The site on this target, an N-acetylmuramoyl-L-alanine amidase family protein from unclassified Lactonifactor (possibly a single domain of it), posed a mixed chemical problem. Broad tryptophan rings lay beside lysine and arginine side chains, so an antibody Fv had to cover hydrophobic surface while accommodating positive charge. All structures and binding effects described here were computed, not measured in a laboratory.

Target: MQTGWQRIGGTWYYLNGSGAMQTGWVLDGITWYYLIGSGAMQTGWQKIGRDWYYFNGSGAMAVNTWVGNSYVGADGRWIR

Starting Fv: VH: EVQLQESGAELMKPGASVKISCKATGYNINKYALEWIKQRPGHSLEWIGEIAASLGVTYYNEKVKGKVTFTADASSNTAYMQLSSLTSEDSAVYYCARSDDEGEYWGQGTTLTVSS VL: DIELTQSPATLSVTPGDSVSLSCRASQSVDDNLHWYQQKSHESPRLLIKYASTLLSGIPSRFSGSGSGTDFTLSINSVETEDFGVYFCQQDDDTSETFGGGTKLDIK

Co-folded model of the target and the binder:
């Protein structure tokens, strides 16, 4: 049974403890990730709903920090 | 109050290019993402893409890559959408819109007619 | 692309009737599903964001429910100003999509 982060065809996916592929927001430890409906992990600046978020190259959501000249808050949302 | 004012109707020939403007008042266009939406007569709304200029990001619907270019001019507080190589399939109303946690604002629409 | 299928395509009702409009997504969009109203010759107007959150100034006879793939817009006791076309829209994916619309007509 496969669980956790899996790389398939160069794309990262997340399987929960029962092996089910996850979509949407995933919290792994204290770090948020976003998986689109296909299950693919997102990186870079992404619009989700009506807000923008930044995910680094490993997929980790940036919080309470500057990304270039743009700031993201505690919930990861771009603050103007 | 926030308002989006689009440029007026355009009548264009096939193969030409057109630039539609969307002037924002009541906020700084660099501080919010702006979307562009197409609606052909009798059809649903089609998302063309969006620009978040201060993030250095543009997103285009894959179906319009190579046809559409977004720009923004902070000094005039105006966003632009350029369509190139016009065909009759480009005849539609084009909306600019701002959708976020603070509000939802739409331009009045720009009618583009491409006639042979 | 995430496809949104709206049903029915047209719904004919008498003012005072209560109606439900369906939107089905081809894959989960969580609650990143929004509802718009468009009247003839007007820009779309956002009614409901995040499946169920009614925007300020929208009459309380409008409500939304659902999550994942199945969503419903309900209008309790339709009024004459409610006739028009209703679109669902998802922005869970980076490429946003709209449903085909449901036209609400007077019977």
């Amino acid at each position: 049974m496969q669980t956790g982060w899996q790389r398939i065809g160069g794309t990262w996916y997340y399987l929960n403890g029962s092996g089910a592929m996850q979509t949407g927001w995933v919290l792994d430890g204290i770090t948020w990730y976003y998986l689109i409906g296909s299950g693919a992990m997102q990186t870079g600046w992404q619009k989700i709903g009506r807000d923008w978020y930044y995910f680094n190259g490993s997929g980790a959501m940036a919080v309470n920090t500057w990304v270039g000249n743009s700031y993201v808050g505690a919930d990861g949302r771009w603050i103007r | 109050e926030v308002q989006l004012q689009e440029s007026g109707a355009e009548l264009m020939k096939p193969g030409a290019s057109v630039k539609i403007s969307c002037k924002a008042t009541g906020y700084n266009i660099n501080k919010y993402a702006l979307e562009w939406i197409k609606q052909r007569p009798g059809h649903s709304l089609e998302w063309i893409g969006e620009i978040a200029a201060s993030l250095g990001v543009t997103y285009y619907n894959e179906k319009v890559k190579g046809k559409v270019t977004f720009t923004a001019d902070a000094s005039s507080n105006t966003a632009y959408m350029q369509l190139s190589s016009l065909t009759s399939e480009d005849s539609a109303v084009y909306y600019c819109a701002r959708s976020d946690d603070e509000g939802e604002y739409w331009g009045q629409g720009t009618t583009l007619t491409v006639s042979s | 692309d995430i496809e949104l299928t709206q049903s029915p395509a047209t719904l004919s009702v008498t003012p005072g009737d209560s109606v439900s409009l369906s939107c089905r997504a081809s894959q989960s969009v969580d609650d990143n599903l929004h509802w718009y109203q468009q009247k003839s010759h007007e820009s779309p107007r956002l009614l409901i964001k995040y499946a169920s959150t009614l925007l300020s100034g929208i009459p309380s006879r409008f409500s939304g429910s659902g999550s994942g793939t199945d969503f419903t817009l309900s209008i309790n006791s339709v009024e004459t100003e409610d006739f028009g076309v209703y679109f669902c829209q998802q922005d869970d994916d980076t490429s946003e999509t709209f449903g085909g619309g449901t036209k609400l007509d007077i019977k």

Numbering runs sequentially along each chain. Antibody residues are marked VH or VL, and unmarked residues belong to the target. At the start, VH CDR-H2 covered W45, W52 and W78, acidic residues from both chains paired with K47 and R50, and CDR-H1 lay against R80. Each mutant was compared with the parent sequence, the best design up to that point.

The first mutant combined L to Y at position 55 and Y to D at position 59 in VH, and the predicted effect was negative. VH L55 had nestled against W45, W52 and W78, and VH Y59 against W52. No reliable pose emerged, possibly because a larger polar ring and a carboxylate suited this hydrophobic patch poorly.

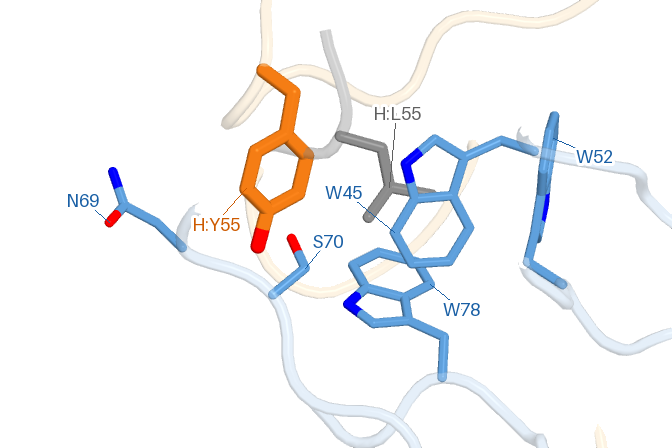
VH L to Y at position 55 is overlaid on the parent pose near W45, W52 and W78, with the old side chain gray, the new one orange and target residues blue. Dashes in these pictures mark polar contacts in a single prediction; the discussion ignores those that don't recur across predictions.

In VL CDR-L3, D to S at position 93 and T to S at position 94 gave a predicted gain. Both old residues had only grazed the target. VL S93 remained peripheral, but VL S94 hydrogen-bonded to Q46 and the backbone of K47, suggesting that a smaller hydroxyl side chain could approach this strand more closely. Both serines were carried forward.

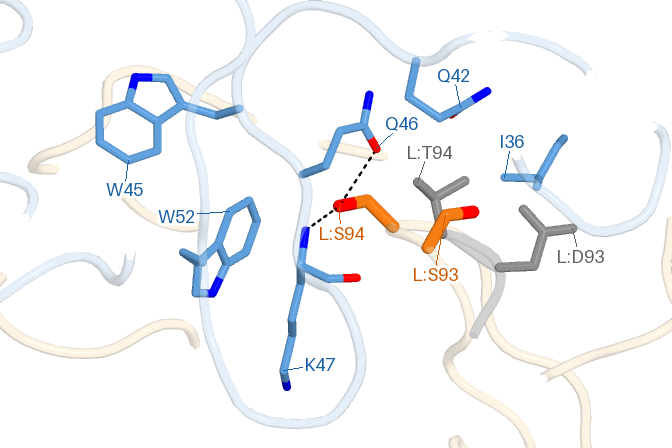
VL D to S at position 93 and T to S at position 94 are shown near I36, Q46 and K47.

With A to Y at position 52 and S to A at position 54 in VH, plus N to F at position 32 in VL, the modelled interaction became much weaker. VH A52 had rested on W52, the VH S54 backbone had bonded to S70, and VL N32 had hydrogen-bonded to the G49 backbone. The mutant could not be placed with confidence. The new rings may have crowded these close approaches, and phenylalanine could not supply asparagine's hydrogen bond.

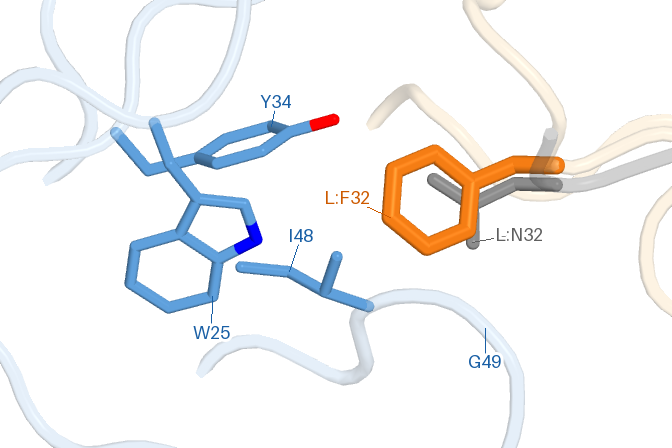
VL N to F at position 32 is overlaid on the parent pose near I48 and G49.

Changing S to Y at position 99 and D to Q at position 101 in VH CDR-H3 made the Fv less likely to bind, by the model. VH S99 had hydrogen-bonded to R50, while VH D101 had formed a salt bridge with R80 despite lying near the like-charged D51. The pose became uncertain, so added bulk or lost charge may have outweighed any relief from repulsion.

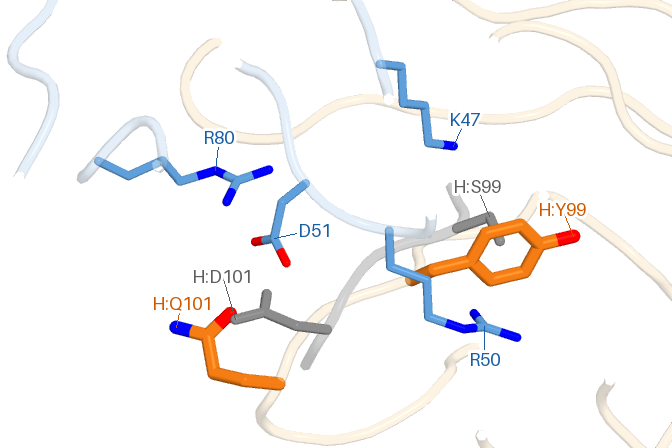
VH S to Y at position 99 and D to Q at position 101 are shown with R50, D51 and R80.

The VL substitutions D to Y at position 92 and S to R at position 94 brought a predicted loss. VL D92 had hydrogen-bonded to Y34, and VL S94 to Q46 and the K47 backbone. No dependable pose was found, though an arginine beside K47 would plausibly add both crowding and repulsion.

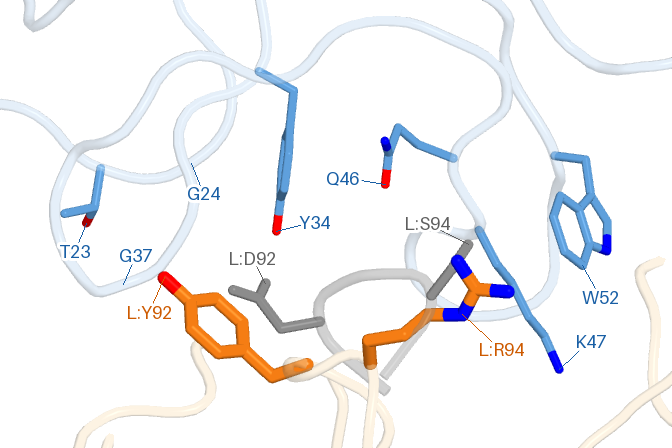
VL D to Y at position 92 and S to R at position 94 are shown with Y34, Q46 and K47.

For Y to D at position 32 and S to T at position 99 in VH, the predicted effect was positive. VH Y32 had simply leaned on R80, whereas the aspartate kept that contact and added a salt bridge. VH T99 gave up the serine's hydrogen bond to R50, the pose shifted, and VL S94 gained a backbone hydrogen bond to K47. Charge pairing was a likely contributor, although it was not isolated. Both substitutions entered the parent sequence.

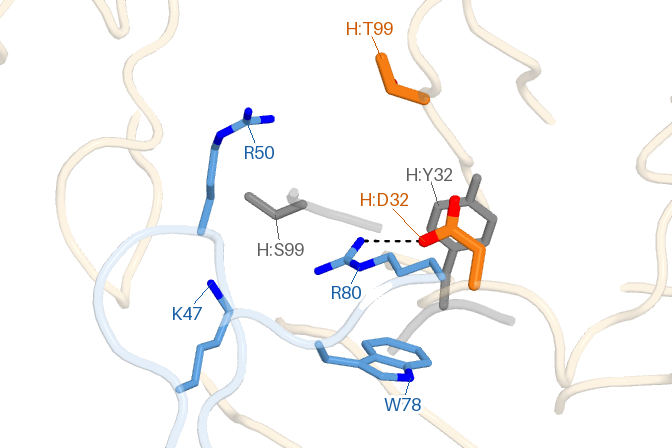
VH Y to D at position 32 and S to T at position 99 are shown with R50 and R80.

Pairing S to T at position 94 with E to Q at position 96 in VL produced a large predicted loss. VL S94 had been hydrogen-bonded to the backbones of K47 and G49, and VL E96 had lightly touched K47. With no convincing pose to inspect, the extra methyl group and the missing negative charge were both possible causes.

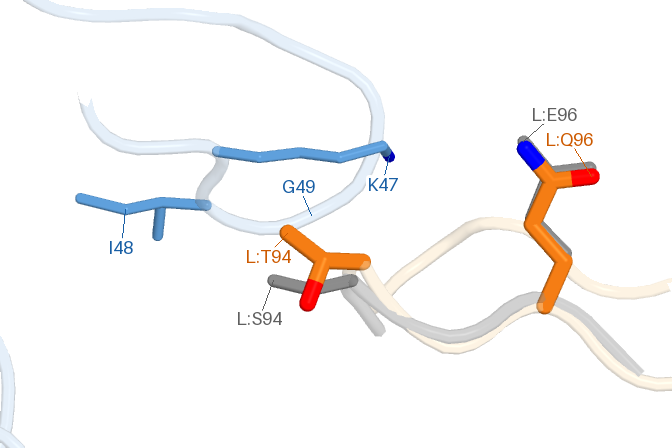
VL S to T at position 94 and E to Q at position 96 are overlaid on the parent pose near K47 and G49.

The next mutant carried D to E at position 32 and L to Y at position 55 in VH, with S to T at position 94 in VL. It was far less likely to bind, by the model. The old residues had held R80, the tryptophan cluster and the K47 backbone, respectively. Each replacement was larger, and together they may have spoiled the fit, since no trustworthy pose remained.

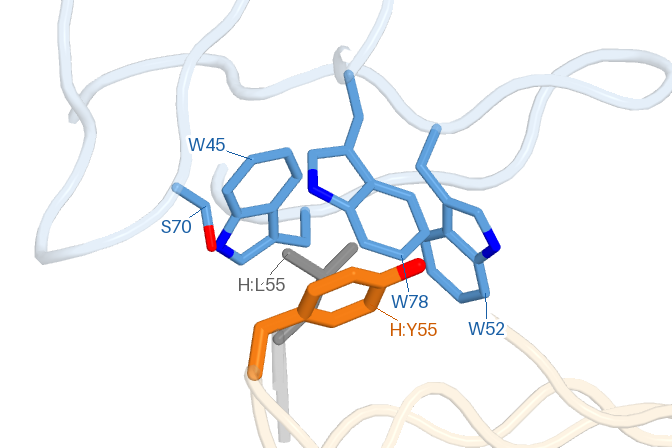
VH L to Y at position 55 is overlaid on the parent pose beside W45, W52 and W78.

After T to Y at position 58 and Y to W at position 59 in VH, with D to Y at position 91 in VL, the modelled interaction weakened sharply. VH T58 had brushed W52, VH Y59 had lain against K47 and W52, and VL D91 had met R50 through packing and a backbone hydrogen bond. The complex was left unresolved, perhaps for lack of room for the larger rings.

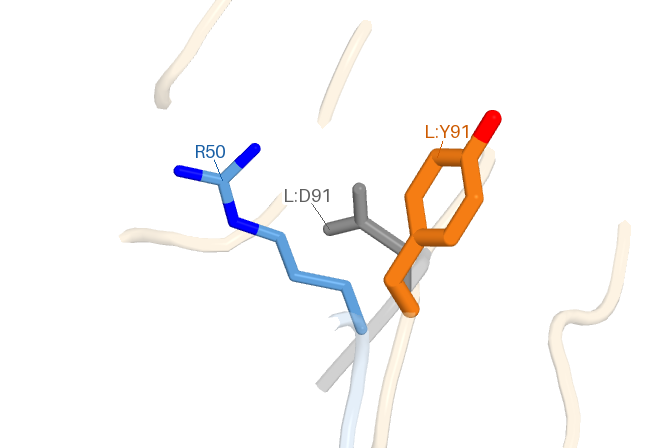
VL D to Y at position 91 is overlaid on the parent pose beside R50.

A mutant with S to Q at position 54 and L to Y at position 55 in VH, and D to N at position 91 in VL, showed a strongly negative predicted effect. VH S54 had only skimmed S70 and W78, so disturbing the tryptophan packing of VH L55 or the R50 contact of VL D91 seemed likelier explanations. The model offered no firm pose to distinguish them.

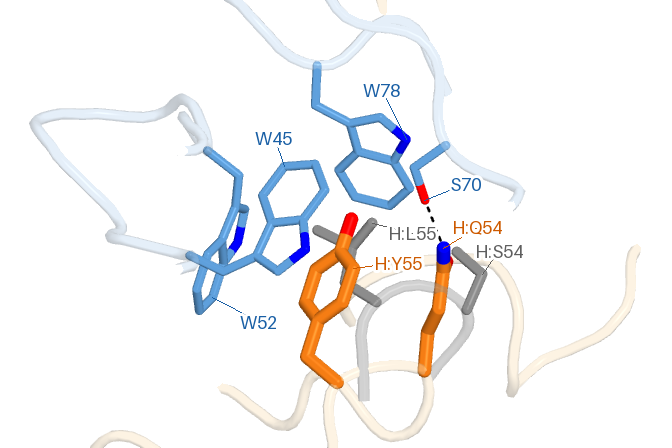
VH S to Q at position 54 and L to Y at position 55 are shown with W45, W52, S70 and W78.

On its own, D to T at position 91 in VL made the modelled interaction stronger. Threonine still packed against R50, though the backbone hydrogen bond disappeared. Meanwhile VH E50 settled against W52 and VL E96 formed a salt bridge with K47. A compact neutral residue apparently served better than an acid here, perhaps by letting neighbouring contacts adjust. It was retained.

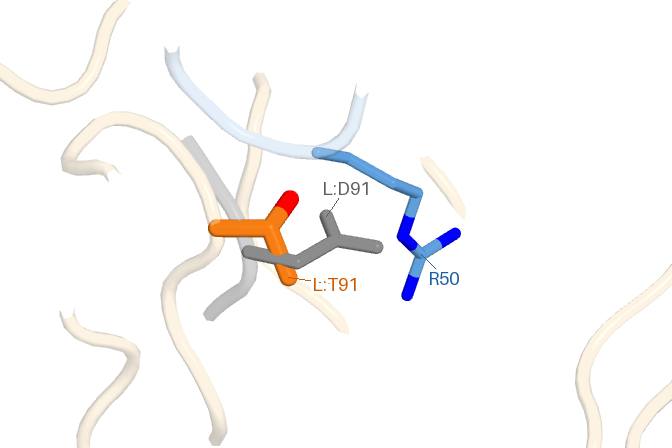
VL D to T at position 91 is shown beside R50.

Substituting V to P at position 57 in VH caused a large predicted loss. The valine had packed against W45 and W52, and the mutant had no credible pose. Proline is also nonpolar, but it restricts the backbone and lacks an amide hydrogen, so it may have distorted CDR-H2.

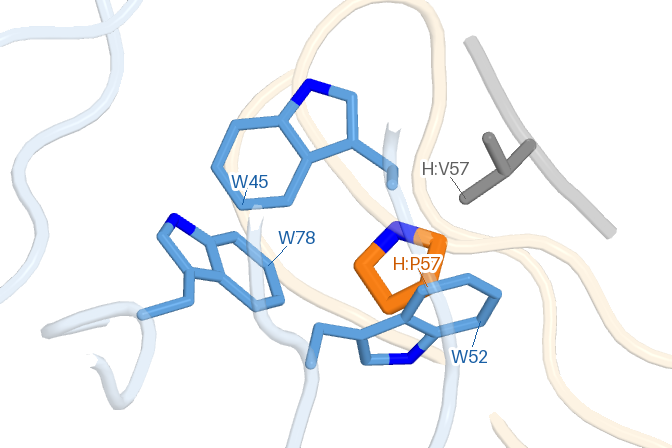
VH V to P at position 57 is overlaid on the parent pose near W45 and W52.

Y to N at position 59 in VH, together with S to T at position 93 in VL, left the Fv much less likely to bind, by the model. Asparagine scarcely reached K47 and W52, which the tyrosine ring had covered, and VL T93 lost a faint contact with G49. VL Y36 gained a hydrogen bond to R50, but VH W47 packing on K47 disappeared, as did hydrogen bonds from VH E50 to W52 and from the VL S94 backbone to K47. The ring may have supported this whole cluster.

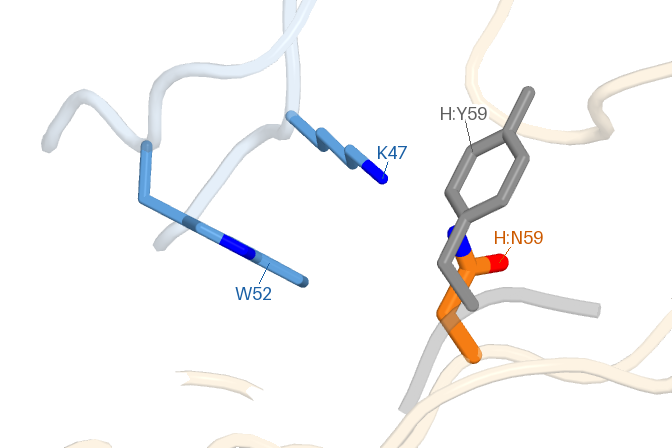
VH Y to N at position 59 is shown with K47 and W52.

K to S at position 31 and A to T at position 33 in VH, with S to L at position 95 in VL, yielded a predicted gain. The VH positions stayed marginal near R80, and the VL position had no persistent contact before or after. VL Y50 gained a hydrogen bond to R50, while VH E50 lost its packing on W52. Removing a lysine near R80 may have eased repulsion, but the contacts did not clearly explain the result. All three were kept.

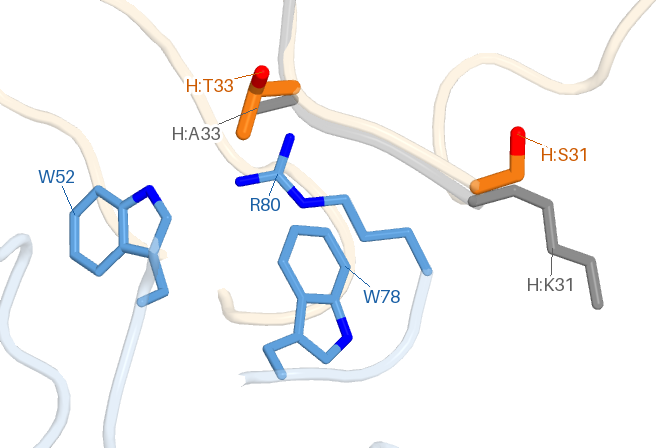
VH K to S at position 31 and A to T at position 33 are shown with W52, W78 and R80.

When VH received L to F at position 55 and D to E at position 101, the predicted effect was negative. Phenylalanine touched the same tryptophans as leucine, and neither acid engaged the target steadily. VH T33 gained contacts with W52, W78 and R80, but VH A52 lost its packing on W78. The ring may have altered how the loop sat, though the glutamate's share was unknown.

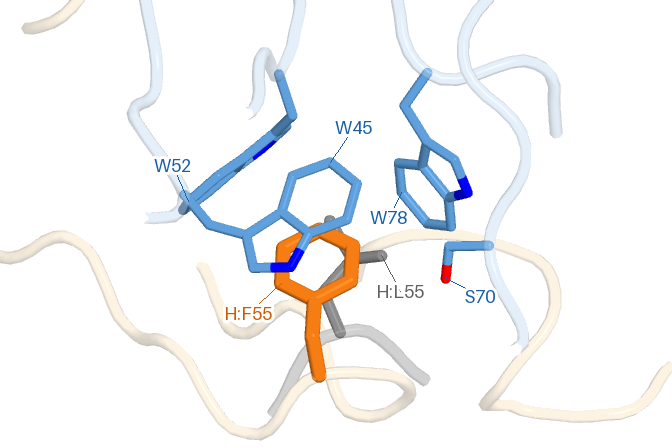
VH L to F at position 55 is shown among W45, W52 and W78.

Tested alone, L to Y at position 55 in VH gave a large predicted loss. Leucine's packing against W45, W52 and W78 gave way to an indeterminate pose. This substitution was therefore sufficient to do harm and may have contributed to the earlier losses that included it. The cluster seemed to prefer a compact aliphatic side chain to a rigid ring.

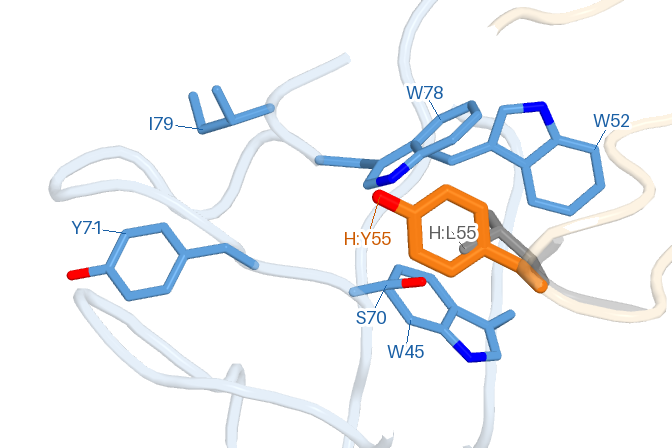
VH L to Y at position 55 is overlaid on the parent pose among W45, W52 and W78.

The best design overall carried S31, D32, T33 and T99 in VH, and T91, S93, S94 and L95 in VL. It was far more likely to bind than the starting Fv, by the model, although its predicted interface was only moderately confident.

Final Fv: VH: EVQLQESGAELMKPGASVKISCKATGYNINSDTLEWIKQRPGHSLEWIGEIAASLGVTYYNEKVKGKVTFTADASSNTAYMQLSSLTSEDSAVYYCARTDDEGEYWGQGTTLTVSS VL: DIELTQSPATLSVTPGDSVSLSCRASQSVDDNLHWYQQKSHESPRLLIKYASTLLSGIPSRFSGSGSGTDFTLSINSVETEDFGVYFCQQTDSSLETFGGGTKLDIK

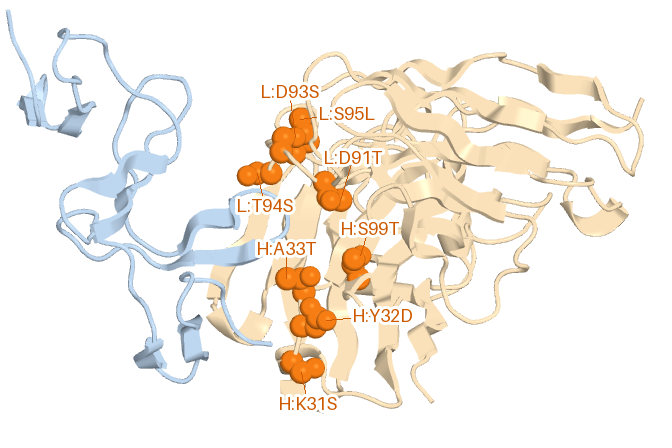
The final complex shows the target in pale blue, the Fv in pale orange and side chains that differ from the start as orange spheres.

The predictions favored modest nonpolar side chains against W45, W52 and W78, supplied by VH A52, L55 and V57, with the VH Y59 ring spanning W52 and K47. They favored acids facing the target's charges, VH D32 at R80 and both VH E50 and VL E96 at K47. R50 was best served by packing from VL T91 and a hydrogen bond from VL Y50, and the backbone of K47 and G49 by the small hydroxyl residue VL S94. The clearest things to avoid were tyrosine at VH 55 and proline at VH 57. Evidence from combined substitutions also argued against replacing VH Y59, enlarging VL S94 or adding aromatic bulk at close contacts.